# Fitting a minibinder to an archaeal exonuclease domain

This site poses a mixed chemical problem: nonpolar side chains lie among charges and exposed backbone groups, so a binder must cover greasy surface without stranding polar atoms. The target is an exonuclease domain-containing protein from Archaea, possibly a single domain of it, and the binder has 66 residues. All structures and binding effects here are computed, and none has been tested by experiment.

Target: MGDKIYVVETISDGSEGFPYDEILSIGVCAVDLDAGDFESVYDAYIQVEPKYVGKPKLDYAEKQGLEVAQLYNGTPLELVAKDFRAIVKDKFVTSYDIRQEFTKYLTNDPWDITFESHIMPSISSRQPISLRCKYPEEEPEIIRKAYRRMFKNDPANVGRDRSALALAQMASQIAIELRSRGKY

Starting binder: HRLSEAEIRRRAEALVPAVEAHGGSMAAANPVLDQLSPDNGERLFLELVEVYKEKARREGRRPRRR

A model of the two together, with the target as the first chain:
């Protein structure tokens, strides 16, 4: 059918999830697997002063690709959550590793999308076992590494922004490639 | 070691009370999900989401919102 899947990625300030850690950046791509293309549909840094996050957590987020200076120009959390919920309402949603996005954050306050969206299995679950990370929580660059393994190149035209949108773009291309290989 | 669909469903149903006690927050299930293989953990999470939605609808409760 013509329905798209929505690939959601986040950059967080720790590995524990709600309520111990928080999302600092969120990005969304709408993917048409039949056409083999995607569209970037949401990109937000969440407004927080870096001093209130703290250096260890900022270091963790930077390993995922966060640009700390962008936090000053971020959008208030309640507005990001409201806009995100509107984008994904009644949509099929996924991410490279849905535990990172949905289990840890987006099915919890203030995101609370459990009743609004249809959560799909991880994109990574369709990769050959040899391409999967053994300890995904210990691989902050897991998506970029997966991209390099599938395409044998760094992302040329995607993944250049220092935000969760870059991660969503790479995960979207991975999903499209998996579909083309008959695996997605 | 892949759990059967029936076992996944049974475990999902057993987790609903913890989710309800935490206002619908799926983080309440993390200790159980973290002890399973990634494959079984993801399957359990997805089933838990569906079972929770089914129960809320069956009981006529409004889903919790912020």
């Amino acid at each position: 059918m013509g329905d798209k899947i929505y690939v959601v990625e986040t950059i967080s300030d720790g590995s524990e999830g709600f309520p111990y850690d928080e999302i600092l950046s969120i990005g969304v791509c709408a993917v048409d697997l039949d056409a083999g293309d995607f569209e970037s549909v949401y990109d937000a840094y969440i407004q927080v002063e870096p001093k209130y996050v703290g250096k260890p957590k900022l270091d963790y987020a930077e390993k995922q690709g966060l640009e700390v200076a962008q936090l000053y120009n971020g959008t208030p959390l309640e507005l990001v959550a409201k806009d995100f919920r509107a984008i994904v309402k009644d949509k099929f949603v996924t991410s490279y590793d849905i535990r990172q996005e949905f289990t840890k954050y987006l099915t919890n306050d203030p995101w609370d999308i459990t009743f609004e969206s249809h959560i799909m299995p991880s994109i990574s679950s369709r990769q050959p076992i040899s391409l999967r990370c053994k300890y995904p929580e210990e691989e902050p660059e897991i998506i970029r590494k997966a991209y390099r393994r599938m395409f044998k190149n760094d992302p040329a035209n995607v993944g250049r922004d220092r935000s969760a949108l870059a991660l969503a773009q790479m995960a979207s291309q991975i999903a499209i490639e998996l579909r083309s290989r008959g695996k997605y | 070691h892949r759990l059967s669909e029936a076992e996944i469903r049974r475990r999902a149903e057993a987790l609903v009370p913890a989710v309800e006690a935490h206002g619908g927050s799926m983080a309440a299930a993390n200790p159980v999900l973290d002890q399973l293989s990634p494959d079984n953990g993801e399957r359990l999470f997805l089933e838990l989401v569906e079972v929770y939605k089914e129960k809320a609808r069956r009981e006529g409760r409004r889903p919790r919102r912020r």

Every mutation is in the binder. Each variant is built on and compared with the best design so far, called the incumbent.

## 1. Positions 42 and 45

What follows from Glu42 to Arg and Phe45 to Trp?

Prediction: The variant underperforms badly in silico and has no reliable pose. Both positions lie in helix 3, where Glu42 hydrogen-bonds to target Ser122 and Phe45 rests against target Ile98, Phe102, Thr103 and Ile119. Charge reversal, extra bulk or both may disrupt this fit.

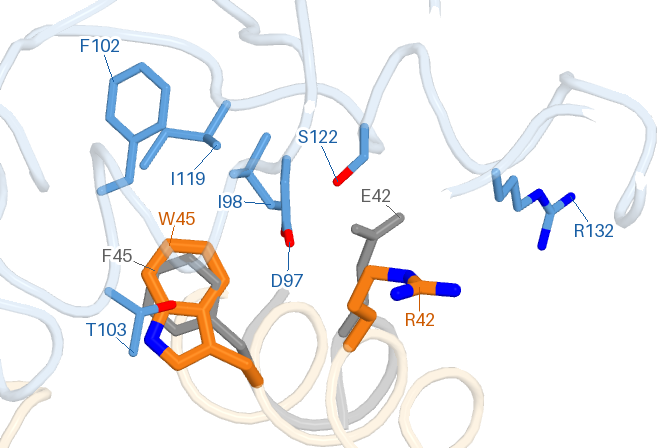
Glu42 to Arg and Phe45 to Trp near target Ile98, Phe102 and Ser122, with old side chains gray, new ones orange and target residues blue. Dashes in these pictures mark polar contacts in a single prediction; the text follows the consensus of the predictions, so the two can differ.

## 2. Positions 26, 27, 46 and 63

How do Met26 to Lys, Ala27 to Ile, Leu46 to Phe and Pro63 to Asp fare?

Prediction: The modelled interaction gets much weaker. Phe46 keeps leucine's partners, target Ile98, Ile119, Met120 and Pro121. Lys26 stays on target Thr107, and Ile27 reaches target Glu16 and Lys104. However, Asp63 and the unchanged Tyr52 both lose target Phe115, possibly uncovering its ring.

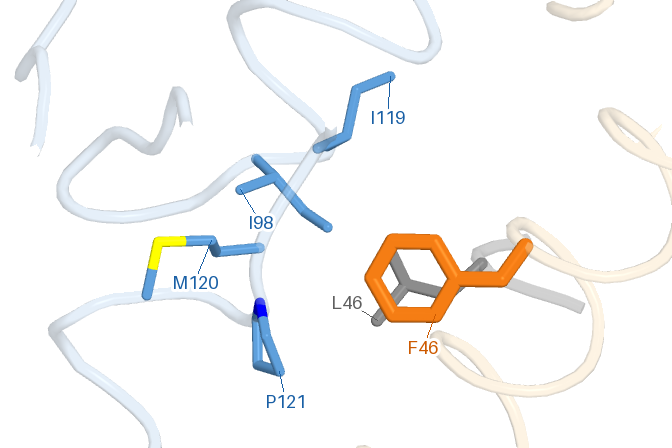
Leu46 to Phe beside target Ile98, Ile119, Met120 and Pro121.

## 3. Positions 30, 45, 63 and 66

What about Asn30 to Gln, Phe45 to Tyr, Pro63 to Ile and Arg66 to His?

Prediction: This set underperforms by a wide margin in silico. Tyr45 loses target Phe102 and Ile119, suggesting that a hydroxyl suits this nonpolar patch poorly. Gln30 only grazes the target, Ile63 retains target Phe115, and His66 gives up a marginal contact.

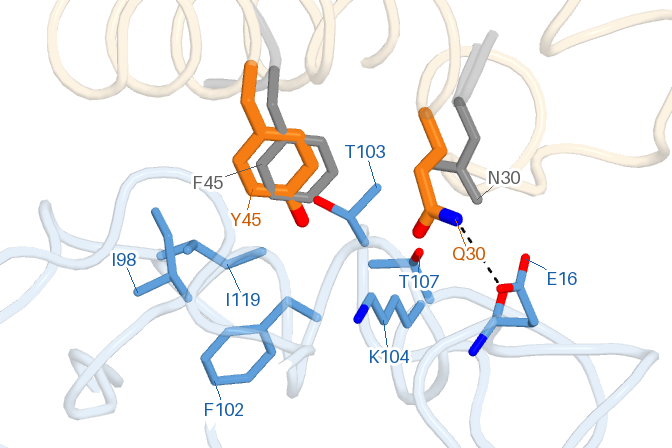
Phe45 to Tyr and Asn30 to Gln near target Phe102, Thr103 and Ile119.

## 4. Positions 30 and 56

What do Asn30 to Leu and Ala56 to Val do?

Prediction: The modelled interaction gets much stronger, and both mutations carry forward. In helix 2, Asn30 only brushed target Thr103, whereas leucine lies against target Arg99, Thr103 and Lys104. Arginine and lysine have hydrocarbon stems that plausibly welcome it. Val56, like alanine, contacts target Phe115 and may share the credit.

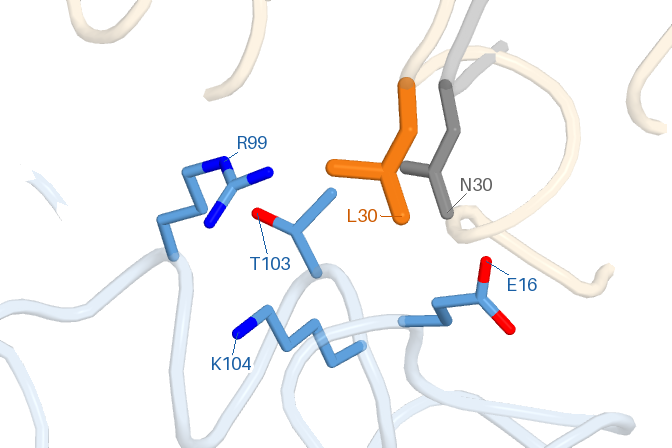
Asn30 to Leu beside target Arg99, Thr103 and Lys104.

## 5. Positions 19, 26, 27 and 30

How do Val19 to Ala, Met26 to Val, Ala27 to Arg and Leu30 to Glu compare?

Prediction: They leave the modelled interaction far weaker. Glu30 forms a salt bridge with target Arg99 but loses target Thr103. Arg27 hydrogen-bonds to the backbone of target Glu16 and Phe18, Val26 loses a bond to target Thr107, and position 19 stays off the interface. The new polar contacts may not repay the cost of shedding water.

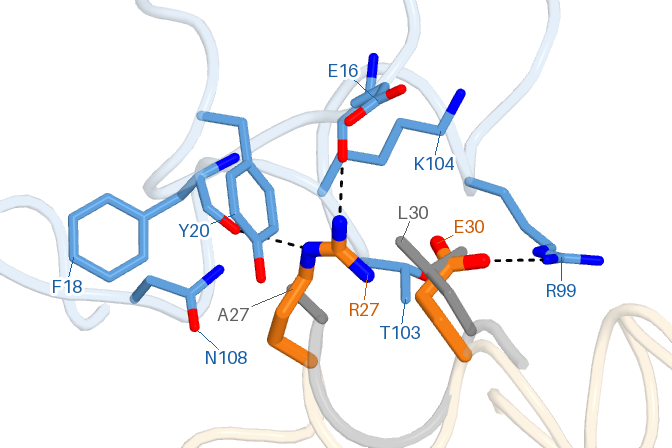
Ala27 to Arg and Leu30 to Glu near target Glu16, Phe18 and Arg99.

## 6. Positions 25, 35, 38 and 41

What comes of Ser25 to Asn, Gln35 to Arg, Pro38 to Ser and Gly41 to Ala?

Prediction: The variant outperforms in silico, so all four mutations join the incumbent. Loop residue Ser25 hydrogen-bonded to target Asn108. The longer Asn25 nestles against target Phe18 and Asn108 and bonds to both the side chain and backbone of target Asp109. It is the likeliest contributor, since the other three make little or no contact, though they could affect the helices.

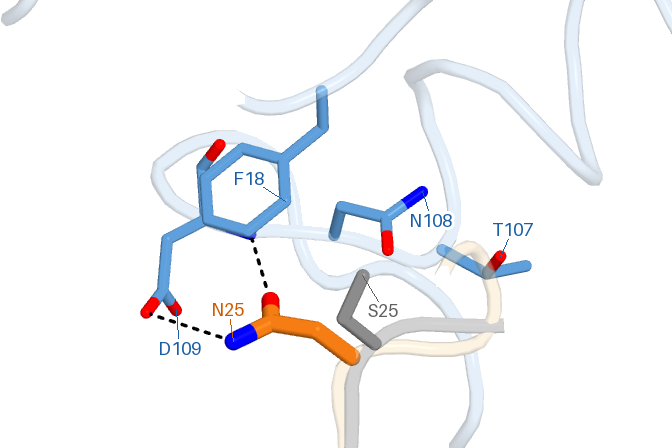
Ser25 to Asn beside target Phe18, Asn108 and Asp109.

## 7. Positions 46 and 52

What is the effect of Leu46 to Ala and Tyr52 to Lys?

Prediction: The modelled interaction weakens sharply. Ala46 loses all of leucine's nonpolar partners, and Lys52 trades target Phe115 for a salt bridge with target Asp112. An exposed ion pair probably cannot replace that much packing.

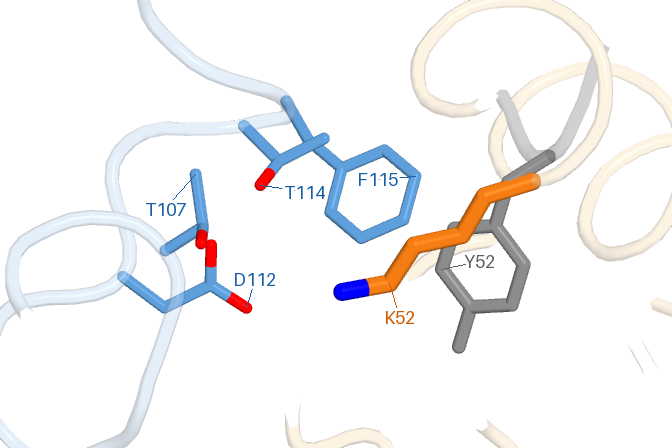
Tyr52 to Lys near target Asp112 and Phe115.

## 8. Positions 38 and 45

Where do Ser38 to Pro and Phe45 to Ile lead?

Prediction: The pair underperforms in silico. Ile45 keeps target Ile98 and adds Arg99, but loses Phe102, Thr103 and Ile119. Pro38, like serine, only skims target Lys134. Position 45 seems to need phenylalanine's shape as well as its nonpolar character.

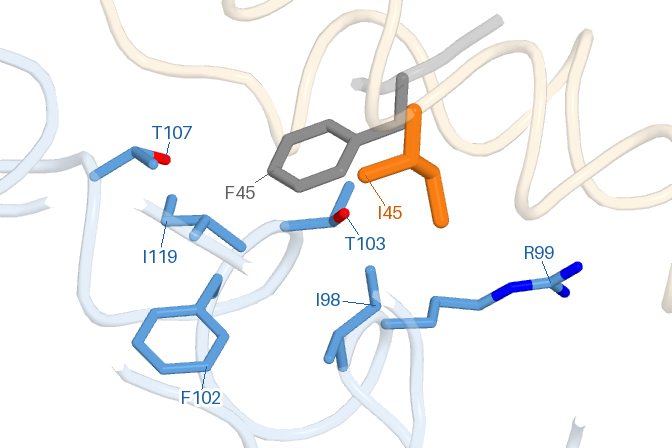
Phe45 to Ile near target Ile98, Arg99, Phe102 and Ile119.

## 9. Positions 27 and 46

What happens with Ala27 to Arg and Leu46 to Tyr?

Prediction: The modelled interaction is far weaker, with no dependable pose. Ala27 sat against target Phe18, and Leu46 against the nonpolar stretch from target Ile119 to Pro121. Both replacements are larger and more polar, so either might fit poorly.

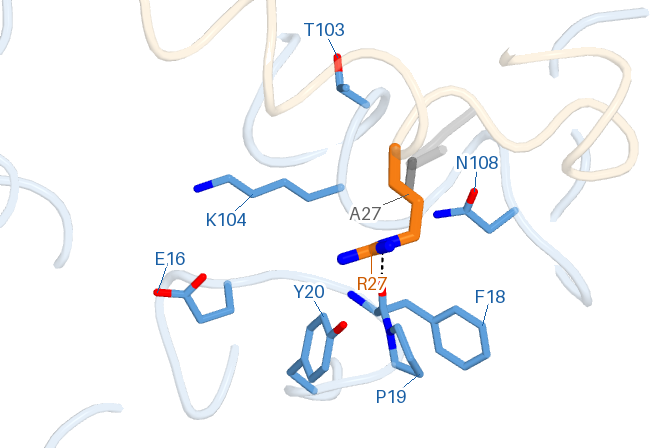
Ala27 to Arg near target Glu16, Phe18 and Asn108.

## 10. Positions 30, 42, 52 and 53

How does the binder respond to Leu30 to Met, Glu42 to Tyr, Tyr52 to Phe and Lys53 to Tyr?

Prediction: It underperforms heavily in silico, and its placement is uncertain. The original residues contacted target Thr103, Ser122 and Phe115, among others. With several patches altered and no trustworthy new contacts, the cause is unresolved.

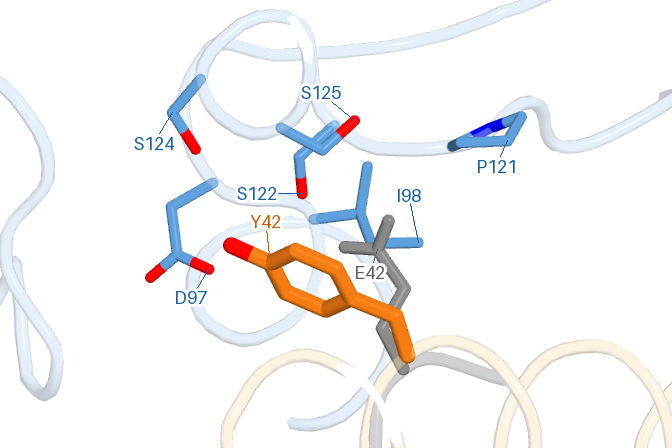
Glu42 to Tyr near target Ile98, Pro121 and Ser122, with the variant laid onto the incumbent's pose.

## 11. Positions 27, 33, 53 and 62

What results from Ala27 to Thr, Leu33 to Asn, Lys53 to Ile and Arg62 to Phe?

Prediction: A large weakening of the modelled interaction. Thr27 hydrogen-bonds to target Thr103, Lys104 and Asn108, but the binder shifts and Asn25 loses its bonds to target Asp109. Ile53 retains target Thr114 and Phe115, while Asn33 and Phe62 make no lasting contact. The new bonds may come at the expense of the existing network.

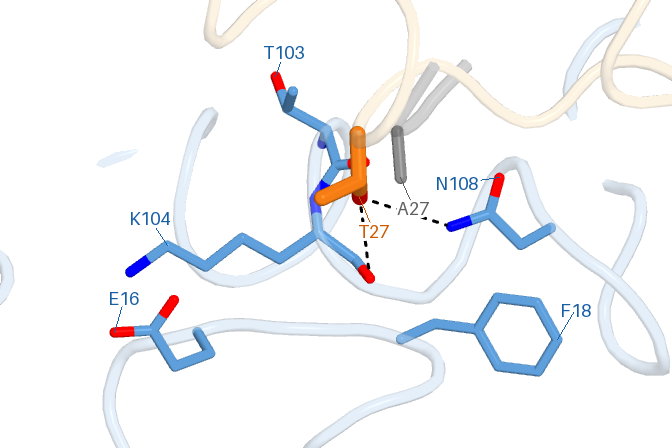
Ala27 to Thr beside target Thr103, Lys104 and Asn108.

## 12. Positions 25 and 31

How do Asn25 to Ser and Pro31 to Ala perform?

Prediction: The modelled interaction gets weaker. Ser25 bonds to target Asn108 but no longer reaches target Asp109, and the binder's backbone at 26 and 27 loses its bonds to target Asn108. Position 31 makes no contact either way, which points toward the loss of asparagine without proving it.

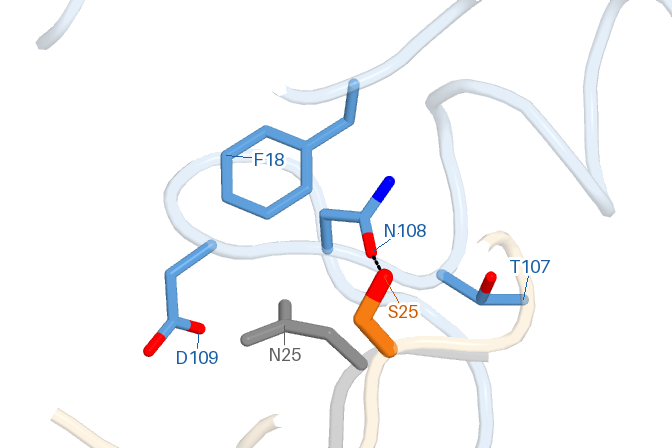
Asn25 to Ser beside target Phe18, Asn108 and Asp109.

## 13. Positions 25 and 26

What if Asn25 to Ser is paired with Met26 to Leu?

Prediction: This variant underperforms in silico. Ser25 again misses target Asp109. Leu26 still touches target Thr107 but lacks the backbone bonds Met26 made to target Thr107 and Asn108. A branched side chain may seat helix 2 differently, though serine could account for the loss.

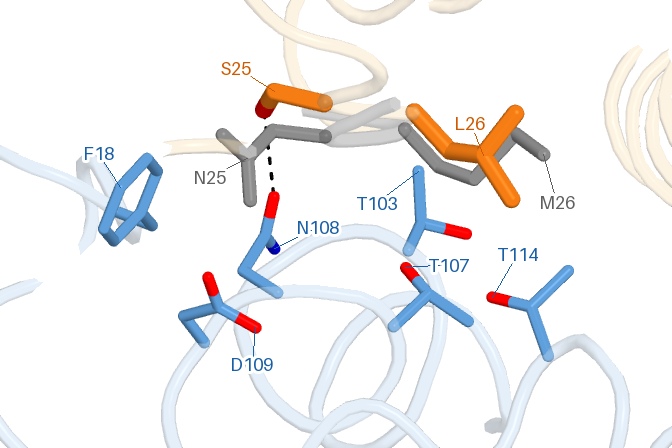
Met26 to Leu and Asn25 to Ser near target Thr107, Asn108 and Asp109.

## 14. Positions 27 and 42

What do Ala27 to Tyr and Glu42 to Leu bring?

Prediction: A weaker modelled interaction. Tyr27 adds packing against target Pro19 and Asn108. Leu42 keeps target Ile98 and Pro121, but its side chain cannot hydrogen-bond to target Ser122. Nearby, Phe45 loses target Ile119 and Leu46 loses target Met120, so glutamate may help position helix 3.

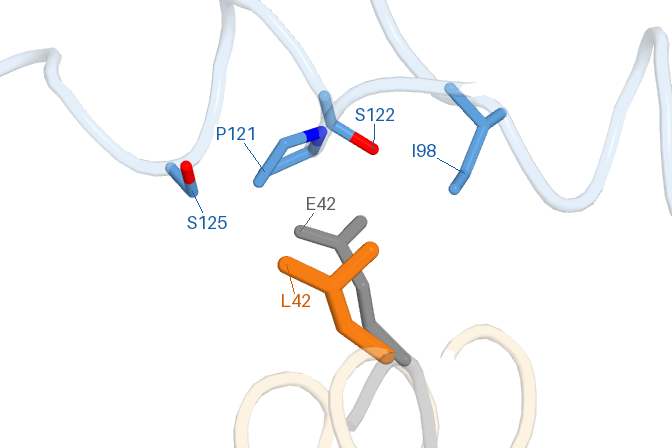
Glu42 to Leu beside target Ile98, Pro121 and Ser122.

## 15. Positions 26, 27, 30 and 62

How do Met26 to Val, Ala27 to Arg, Leu30 to Asp and Arg62 to Glu fare?

Prediction: In silico, they underperform severely. Arg27 bonds to the backbone of target Glu16 and Phe18, but the short, charged Asp30 gives up nearly all of leucine's packing. Val26 loses its backbone bonds, Asn25 loses target Asp109, and Glu62 leaves target Phe115. The losses around helix 2 probably dominate.

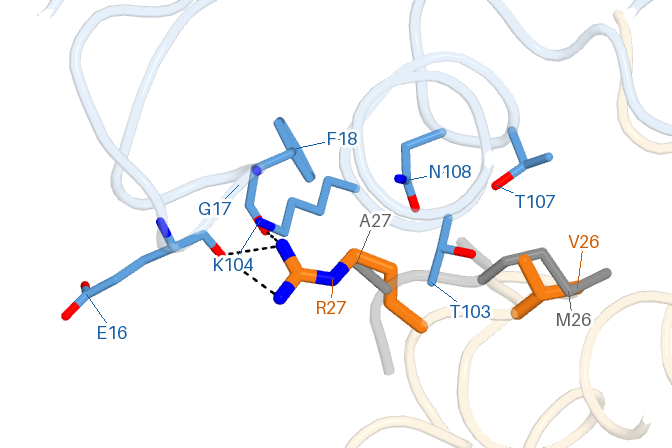
Ala27 to Arg and Met26 to Val near target Glu16, Phe18 and Thr107.

## 16. Positions 61 and 62

What follows from Arg61 to Glu and Arg62 to Glu?

Prediction: The modelled interaction is essentially unchanged, and the incumbent stays. Both positions lie in the C-terminal loop. Arg61 had no steady partner, and the contact Arg62 made with target Phe115 disappears, apparently at little cost.

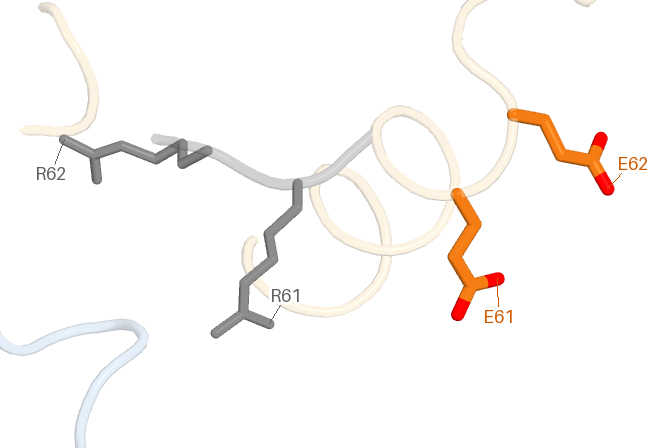
Arg61 to Glu and Arg62 to Glu, with the incumbent laid onto the variant's pose and no target residue near enough to draw.

## 17. Positions 26, 27, 42 and 46

What comes of Met26 to Leu, Ala27 to Tyr, Glu42 to Asp and Leu46 to Lys?

Prediction: The variant underperforms greatly in silico and yields no credible pose. Lysine would bring charge to the nonpolar patch around target Ile119, and aspartate may be too short to reach target Ser122. These are conjectures, and the helix 2 mutations could also contribute.

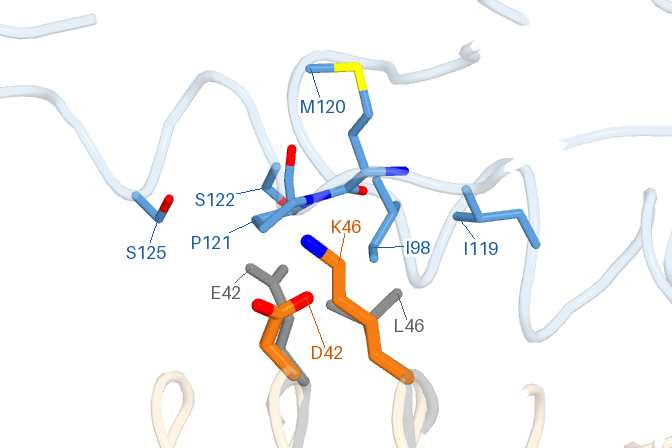
Glu42 to Asp and Leu46 to Lys near target Ile119, Pro121 and Ser122, with the variant laid onto the incumbent's pose.

## What this target wants

The best design is variant 6, which far outperforms the start in silico and has a confidently modelled interface. It carries Ser25 to Asn, Asn30 to Leu, Gln35 to Arg, Pro38 to Ser, Gly41 to Ala and Ala56 to Val.

Final binder: HRLSEAEIRRRAEALVPAVEAHGGNMAAALPVLDRLSSDNAERLFLELVEVYKEKVRREGRRPRRR

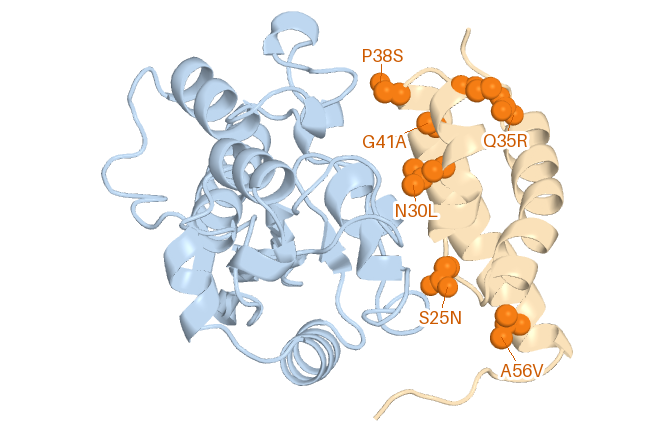
The final complex, with the target pale blue, the binder pale orange and side chains that differ from the start as orange spheres.

Because mutations came in groups, single-position preferences are inferences. In and just before helix 2, the predictions favor Asn25 bonding to target Asp109, Met26 on target Thr107, a small Ala27 beside target Phe18, and a nonpolar Leu30 across target Arg99, Thr103 and Lys104. Asp34 pairs with target Arg99, though it is never varied.

In helix 3, they favor Glu42 bonding to target Ser122, with Phe45 and Leu46 covering the nonpolar patch around target Ile98 and Ile119. Tyr52, the stem of Lys53 and Val56 cover target Phe115, while loop positions 61 and 62 tolerate charge reversal.

The predictions disfavor charge at 30, larger side chains at 27, reshaping 45 or 46, and giving up established packing for a new salt bridge or hydrogen bond.